Mutating a minibinder against an HTH gntR-type domain-containing protein

The surface covered by the binder on its target, an HTH gntR-type domain-containing protein, combined helices and loops. It offered a patch of hydrophobic side chains together with serines, exposed backbone and several charged groups. All structures and binding outcomes described here were computational estimates, and none was measured.

Target sequence: MTLPDNGKPLFVQVAEMIENSIIDGSLPEEGQAPSTNELAAFHRINPATAAKGLGQLVSDGILYKRRGIGMFVATGAREMLRGRRRENFARQYLDPLVTEADKLGIGVDELAAMIGGYRHAHAPSPTEQTSPTEWKEAR

Starting binder, 67 residues: DSFRDFARRFGDNDYALWFMYQFLLANGTADEVREFIRYIRDNRRRYPEEEVELYLRLARKLLRRLQ

Computed backbone of the complex, before any changes:
């Protein structure tokens, strides 16, 4: 599967895919991440690029190496990533949102109403909430 | 690339469900997500029960977003 050309380096995009998987729970904490070669084959990229992406996550404390076995999701990685994403939320999402709203003449009150309406229409039911850091599940 | 062709290529991988889920997140149609749900059910003995339940939940959530 080819990574999109979105202006980010490929190794950053590899790292972000793993981060997103930790956040959504598809790679659980203390679970093993796919190998460098598996990620390179999946994305049809140079193994060195995949290694650089995983290496960044090891440097950040999101993954850790078990010698001779592979890379694993660190305990607490999900909360660390969520915290980092919240710290960057305004710059990454609010600035473009406000900029485009200004271009379209959407004022603050209208924008707030649109956001409120959107969240109401897409709110998950109580039974769809899950424990994000554990594999234990009531169903 | 269709989901069926992708699944055939990666179905024997230790991370098969993760790879299939990533493909569907990027490129999947609602029909392909339904196909993934059927795949998980038909192959549930190949995977730990916790993994089966996780990917069924994730796939159903994705299906709702695509409908």
């Amino acid at each position: 599967m080819t990574l999109p050309d979105n202006g980010k380096p490929l190794f950053v995009q590899v790292a972000e895919m793993i981060e997103n998987s930790i956040i959504d729970g598809s790679l659980p904490e203390e679970g093993q991440a796919p190998s460098t070669n598996e990620l390179a084959a999946f994305h049809r990229i140079n193994p060195a690029t995949a290694a650089k992406g995983l290496g960044q996550l090891v440097s950040d404390g999101i993954l850790y190496k078990r010698r001779g076995i592979g890379m694993f999701v660190a305990t607490g990685a999900r909360e660390m990533l969520r915290g980092r994403r919240r710290e960057n939320f305004a710059r990454q999402y609010l600035d473009p949102l406000v900029t485009e709203a200004d271009k379209l003449g959407i004022g603050v009150d209208e924008l707030a109403a649109m956001i409120g309406g959107y969240r109401h229409a897409h709110a998950p039911s109580p039974t769809e909430q899950t424990s994000p850091t554990e594999w234990k599940e009531a169903r | 690339d269709s989901f069926r062709d992708f699944a055939r290529r990666f179905g024997d991988n230790d991370y098969a469900l993760w790879f299939m889920y990533q493909f569907l997140l990027a490129n999947g149609t609602a029909d392909e997500v339904r196909e993934f749900i059927r795949y998980i059910r038909d192959n549930r003995r190949r995977y730990p029960e916790e993994e089966v339940e996780l990917y069924l939940r994730l796939a159903r959530k994705l299906l709702r977003r695509l409908q």

The binder met this surface mainly through helices 1, 2 and 4 and the loop between helices 1 and 2. Each mutant was made from the best design so far, called the incumbent, and compared with it.

1. Glu50 to Phe and Tyr55 to Leu both altered binder helix 4. Glu50 had no lasting partner on the target, while Tyr55 lay against target Ser26 and hydrogen-bonded to its backbone. Computed binding went down. The mutant could not be placed reliably, so its contacts were unknown. Leucine's side chain cannot form a hydrogen bond, which may have mattered, but the two mutations were not separated.

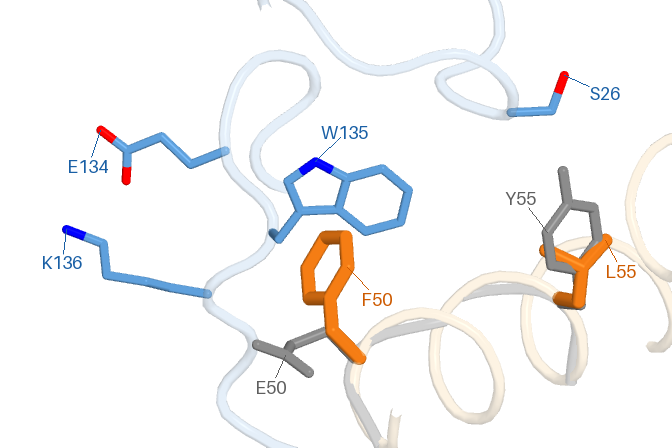
Glu50 to Phe and Tyr55 to Leu are overlaid on the earlier pose, with old side chains gray, new ones orange, and target Ser26, Glu134, Trp135 and Lys136 blue. Each close-up shows one of several predicted models, with close polar atoms joined by dashes; the discussion ignores those that don't recur across predictions.

2. Tyr15 to Asn, in the binder's loop, came with Leu54 to Arg in helix 4. Tyr15 had covered target Gln32, Ala33, Pro34 and Glu38, hydrogen-bonding to the backbone of Gln32 and Ala33, and Leu54 had touched target Gly25. The predicted effect was strongly positive, and both mutations were carried forward. Asn15 stayed against Pro34 and hydrogen-bonded to Glu38, while Arg54 lay along target Ser26 and Pro28. An amide suited to the carboxylate and arginine's longer reach may both have helped.

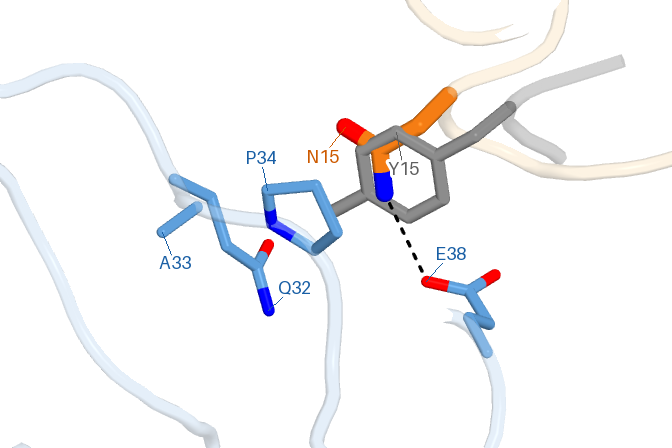
Tyr15 to Asn is shown beside target Gln32, Ala33, Pro34 and Glu38.

3. Tyr55 to Leu, now alone, replaced the binder ring that rested on target Ser26 and bonded to its backbone. This lowered computed binding. Leu55 found no stable partner and the binder shifted, its Trp18 gaining a hydrogen bond to Ser26 as its Asn15 left target Pro34. Tyrosine's ring and hydroxyl probably helped hold the binder in position.

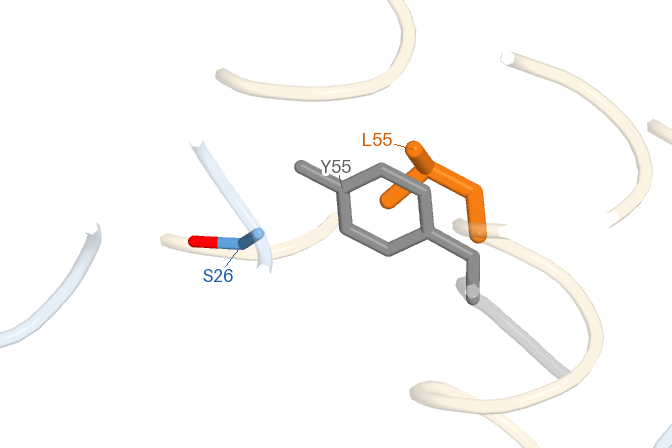
Tyr55 to Leu is shown with target Ser26.

4. Asn15 to Tyr restored the original loop residue, replacing an amide that touched target Pro34 and bonded to Glu38. The predicted effect was negative. Tyr15 again spread over target Gln32, Ala33, Pro34 and Glu38 and bonded to the Ala33 backbone, but binder Phe19 lost contact with Pro34. The wider coverage apparently did not repay that loss and the missing Glu38 bond. Because Arg54 stayed in place, this mutant showed that Asn15 had value of its own.

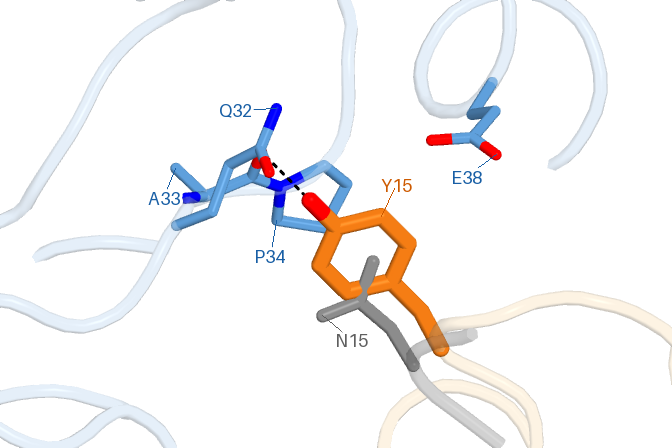
Asn15 to Tyr appears against target Gln32, Ala33, Pro34 and Glu38.

5. Asn13 to Ser shortened a binder loop residue that only grazed target Glu38 in the incumbent. Computed binding went up, and Ser13 was kept. Its hydroxyl hydrogen-bonded to Glu38, while binder Asn15 switched from Glu38 to the backbone of target Gln32. The likely benefit was a division of labor that fastened the loop to both residues.

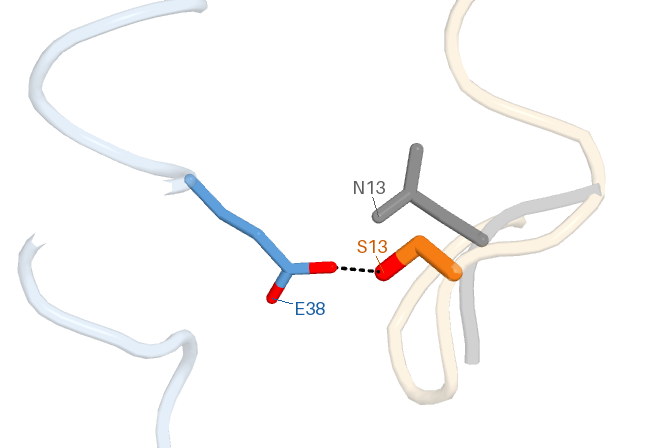
Asn13 to Ser is shown next to target Glu38.

6. Asn15 to Glu was paired with Tyr55 to Arg. Asn15 had bonded to the target's Gln32 backbone and touched Pro34, and Tyr55 had held target Ser26. Computed binding fell sharply. Arg55 kept tyrosine's contacts, and both it and binder Trp18 gained hydrogen bonds to Ser26. Glu15 still touched Pro34 but brought a negative charge close to target Glu38. Repulsion was a plausible cause, although Arg55 could have contributed.

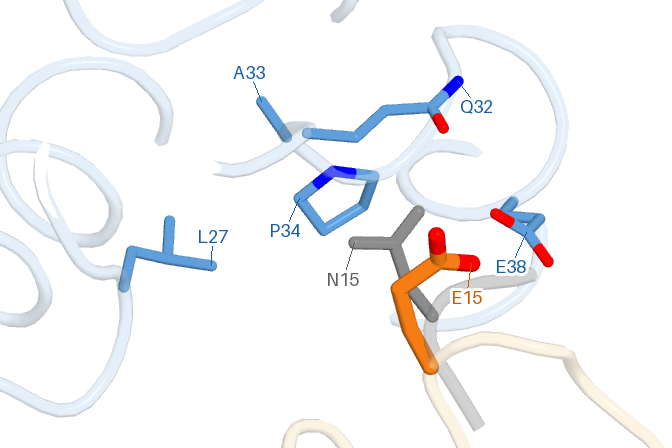
Asn15 to Glu is drawn with target Leu27, Gln32, Ala33, Pro34 and Glu38.

7. Arg9 to Phe, in binder helix 1, accompanied Asn15 to Tyr. Arg9 had sat near the similarly charged target Arg44, while Asn15 had engaged target Gln32 and Pro34. The predicted effect was strongly negative. Phe9 made no persistent contact, and Tyr15 covered its former patch as binder Phe19 again lost Pro34. Any relief from charge repulsion seemed to be outweighed, probably in part by the tyrosine.

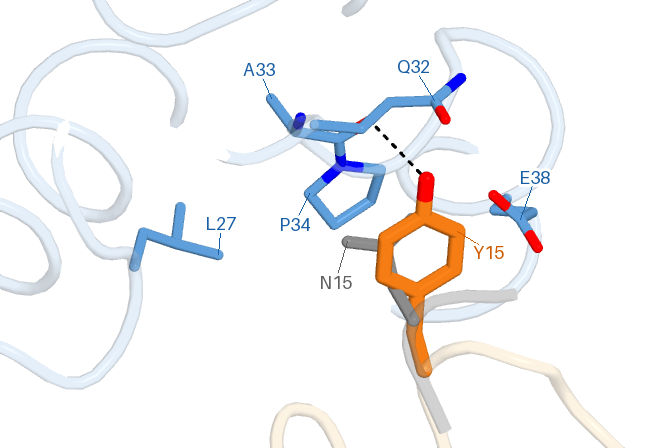
Asn15 to Tyr is shown among target Leu27, Gln32, Ala33, Pro34 and Glu38.

8. Trp18 to Val and Ala26 to Met changed binder helix 2. Trp18 had nestled among target Met17, Ile18, Ser21, Ser26, Leu27, Pro34 and Leu39, hydrogen-bonding to Ser21, and Ala26 had touched target Met1. A large drop in computed binding followed. Val18 reached only Leu27, Met26 touched target Met1 and Phe42, and binder Asn15 swapped its bond from target Gln32 to Glu38. Valine probably left the hydrophobic patch underfilled, beyond what methionine could offset.

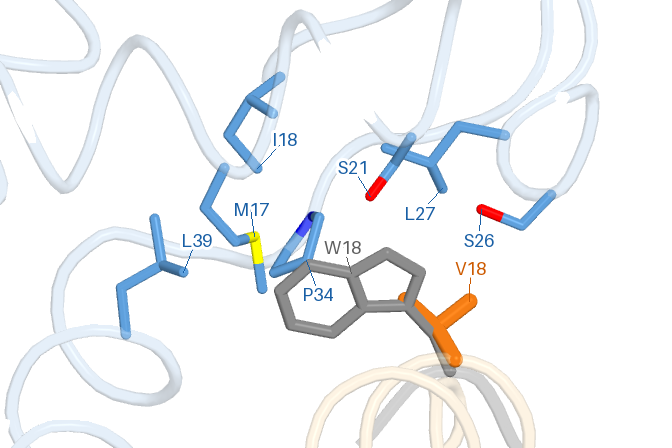
Trp18 to Val is shown with target Met17, Ile18, Ser21, Ser26, Leu27, Pro34 and Leu39.

9. Tyr55 to Arg and Leu58 to Tyr replaced helix 4 residues that both leaned on target Ser26. Computed binding went down steeply. Arg55 kept the bond to the Ser26 backbone but lost the packing, while Tyr58 covered target Asp24, Gly25 and Ser26 and bonded to the Asp24 backbone. Binder Phe19 gained target Leu39, but Trp18 lost target Leu27. Disturbed packing may have outweighed the additions, though the contacts did not clearly explain so large a fall.

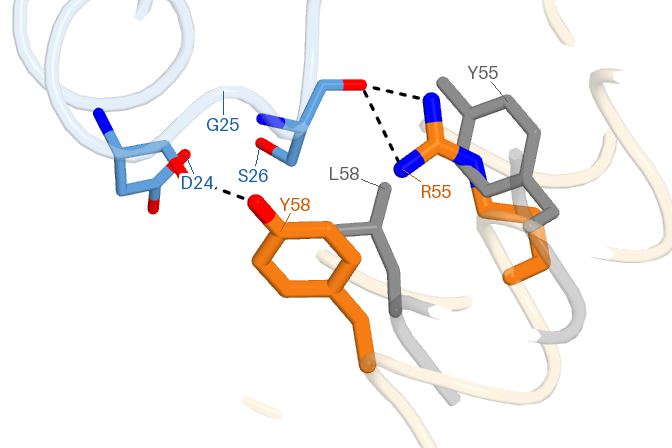
Leu58 to Tyr and Tyr55 to Arg appear beside target Asp24, Gly25 and Ser26.

10. Trp18 to Ser was combined with Gln22 to Ser in helix 2. Trp18 had occupied the hydrophobic patch, Gln22 had lain against target Met17 and Phe42, and each had hydrogen-bonded to target Ser21. The predicted effect was large and negative. No trustworthy arrangement of the complex emerged. Serines were presumably too short and polar to cover this surface.

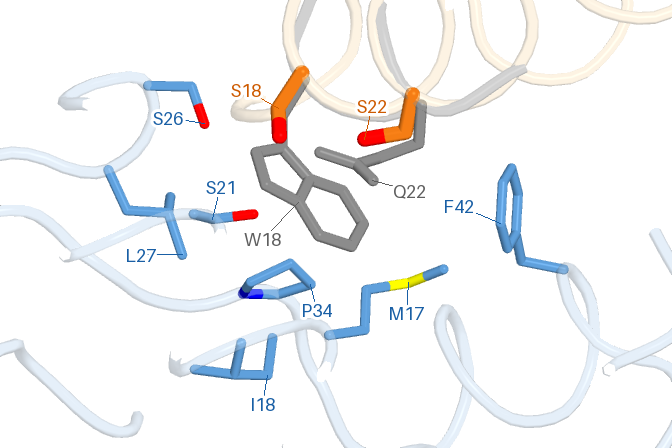
Trp18 to Ser and Gln22 to Ser are overlaid on the earlier pose, near target residues including Met17, Ser21 and Phe42.

11. Arg54 to Leu and Leu58 to Arg exchanged side chains along helix 4. Arg54 had contacted target Ser26 and Pro28, and Leu58 had contacted Ser26. Computed binding declined. Leu54 reached only Ser26, and Arg58 bonded to the target's Asp24 backbone. Binder Asp14 gained contact with target Gln32, but binder Tyr21 and Tyr55 no longer pressed against Ser26. Looser packing around that target loop was a likely cost.

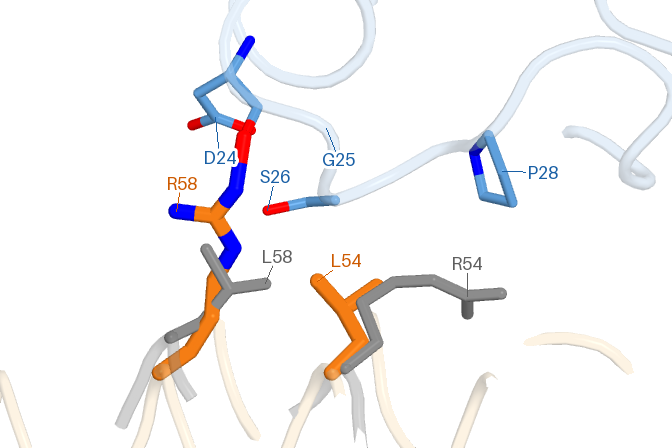
Leu58 to Arg and Arg54 to Leu are drawn with target Asp24, Gly25, Ser26 and Pro28.

12. Ser13 to Gln lengthened the binder residue that hydrogen-bonded to target Glu38. The effect on predicted binding was negative. Gln13 only brushed Glu38, and binder Asn15 left the target's Gln32 backbone to bond with Glu38 instead. This resembled the Asn13 arrangement, suggesting that a short hydroxyl fitted here better than either amide.

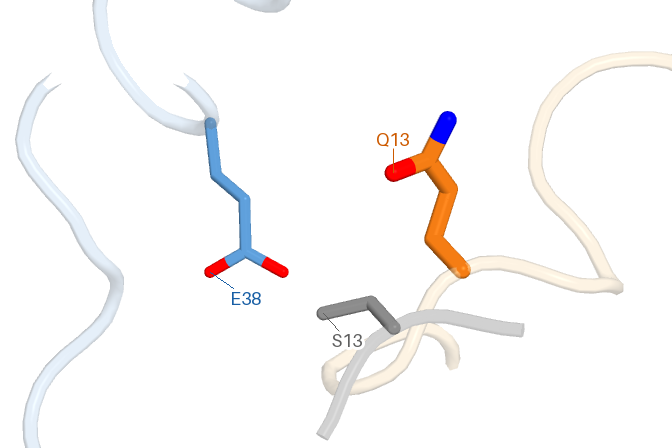
Ser13 to Gln is shown next to target Glu38.

13. Asn15 to Phe and Trp18 to Phe replaced the amide beside target Gln32 and Pro34 and the indole in the hydrophobic patch. Computed binding was essentially unchanged, and the incumbent stayed. Phe18 retained target Met17, Ser21, Leu27 and Pro34 without the Ser21 hydrogen bond. Phe15 covered target Gln32, Ala33, Pro34 and Glu38, while binder Phe19 kept Pro34 and gained Leu39. An aromatic ring seemed to preserve much of tryptophan's role, although a gain at one position could have hidden a loss at the other.

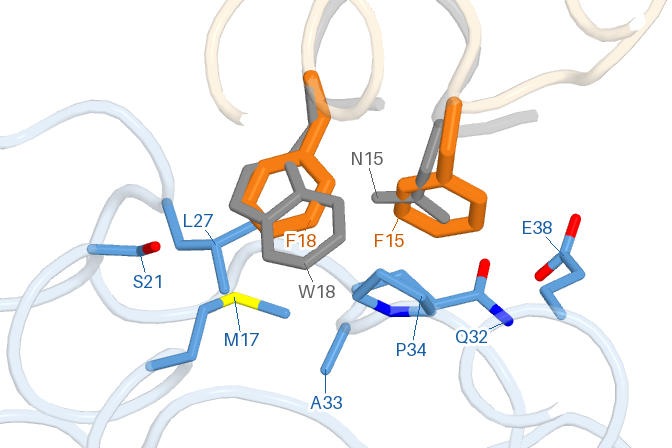
Trp18 to Phe and Asn15 to Phe appear with target Met17, Ser21, Leu27, Gln32, Ala33, Pro34 and Glu38.

14. Phe19 to Arg and Gln22 to Lys put positive charges on helix 2. Phe19 had rested against target Pro34, Glu38 and Phe42, while Gln22 had touched target Met17 and Phe42 and bonded to Ser21. Computed binding dropped far below the incumbent's. The mutant's placement was too uncertain to assign contacts. Burying charges against a largely nonpolar surface was probably costly, even with Glu38 nearby.

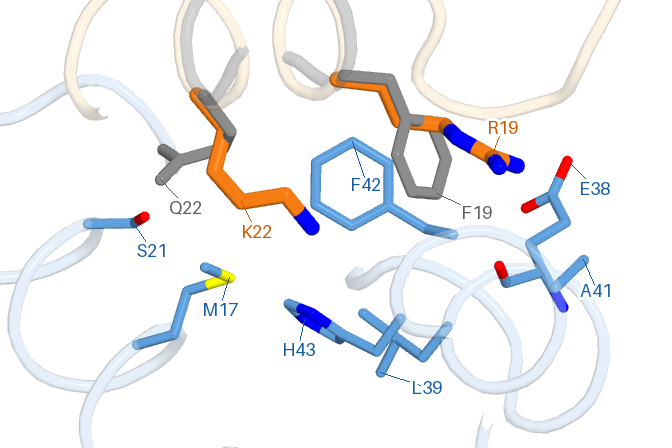
Gln22 to Lys and Phe19 to Arg are overlaid on the earlier pose, near target residues including Met17, Ser21, Glu38 and Phe42.

15. Asn15 to Val and Trp18 to Leu made aliphatic the binder residues that had engaged the target's Gln32 backbone and hydrophobic patch, respectively. The predicted effect was heavily negative. Val15 touched only target Pro34, and Leu18 only Ser26 and Pro34. Binder Gln22 gained a bond to Ser26 but left target Phe42. Set beside the phenylalanine pair, this suggested that hydrophobicity alone was insufficient and that a broad, flat ring mattered at position 18.

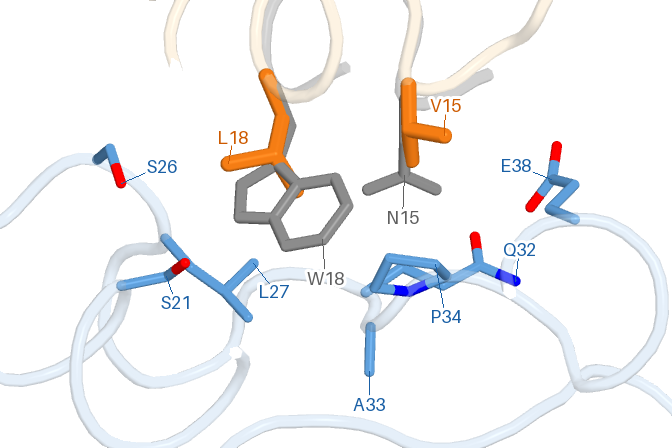
Trp18 to Leu and Asn15 to Val are shown with target residues including Ser21, Ser26, Gln32 and Pro34.

16. Arg9 to Trp came with Leu58 to Asn. Arg9 had been close to target Arg44, and Leu58 had rested on target Ser26. Computed binding went down. Trp9 merely skimmed target Ala41, and Asn58 scarcely reached Ser26. The large ring apparently added little, while the polar amide gave up leucine's packing.

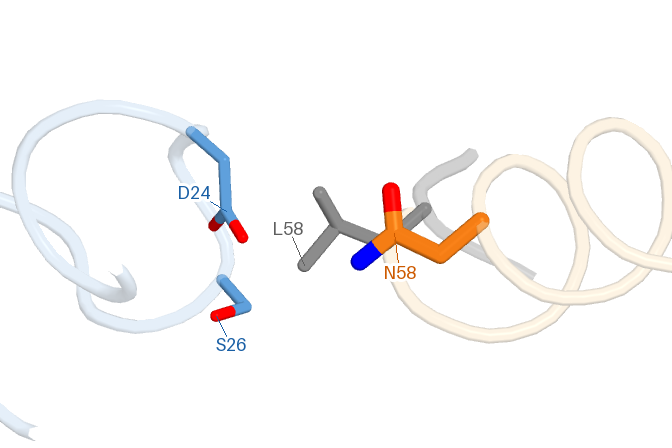
Leu58 to Asn is drawn beside target Asp24 and Ser26.

17. Asp1 to Glu, at the binder's amino terminus, was paired with Phe6 to Val in helix 1. Asp1 had made only glancing contact with target Arg44, and Phe6 had lain against target Phe42. The predicted effect was positive, and both mutations were kept. Glu1 hydrogen-bonded to the backbone of target Met1, Val6 still touched Phe42, and binder Arg9 gained a bond to the target's Ala41 backbone. Glutamate's reach or a closer fit of helix 1 may have helped, but neither mutation was tested alone.

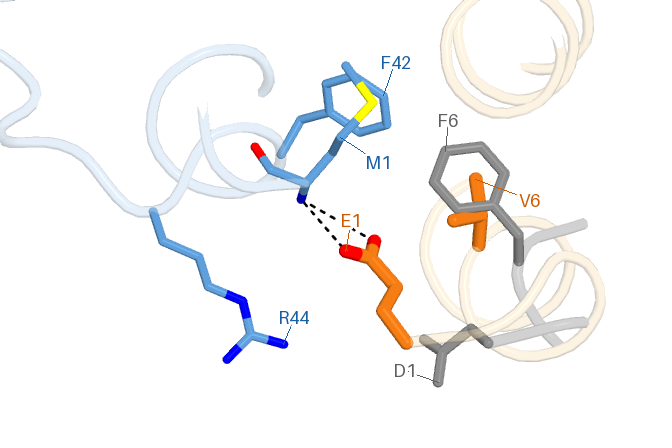
Asp1 to Glu and Phe6 to Val appear with target Met1, Phe42 and Arg44.

Mutant 17 was the best design overall, with a confidently predicted interface and computed binding far above the start's. It carried Asp1 to Glu, Phe6 to Val, Asn13 to Ser, Tyr15 to Asn and Leu54 to Arg.

Final binder: ESFRDVARRFGDSDNALWFMYQFLLANGTADEVREFIRYIRDNRRRYPEEEVERYLRLARKLLRRLQ

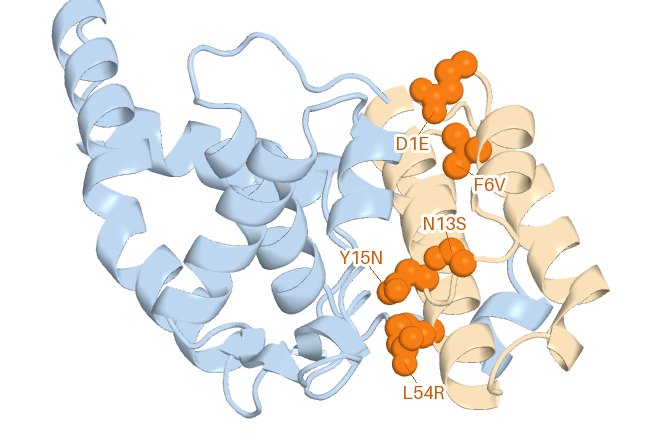
The whole final complex is shown with the target pale blue, the binder pale orange, and side chains that differ from the start as orange spheres.

Against this target, the predictions favored an aromatic center on binder helix 2. Trp18 filled the patch around target Met17, Leu27 and Pro34, supported by Phe19 and a neutral Gln22 that bonded to target Ser21. Phenylalanine was tolerated at 18 when paired with Phe15. Mutants with small or aliphatic residues at 18, or positive charges at 19 and 22, fared much worse, though all were double mutants.

In the binder's loop, the predictions favored short, neutral hydrogen-bonding groups: Ser13 for target Glu38 and Asn15 for the target's Gln32 backbone. They argued against amides at 13, tyrosine at 15 and, less directly, an acid beside Glu38. On helix 4 they preferred Arg54, Tyr55 and Leu58 gathered around target Ser26, and mutants that traded this packing for new hydrogen bonds lost ground. Near the amino terminus they favored Glu1 and Val6 together, with Arg9 bonding to the target's backbone, and gave no support for an aromatic ring at position 9.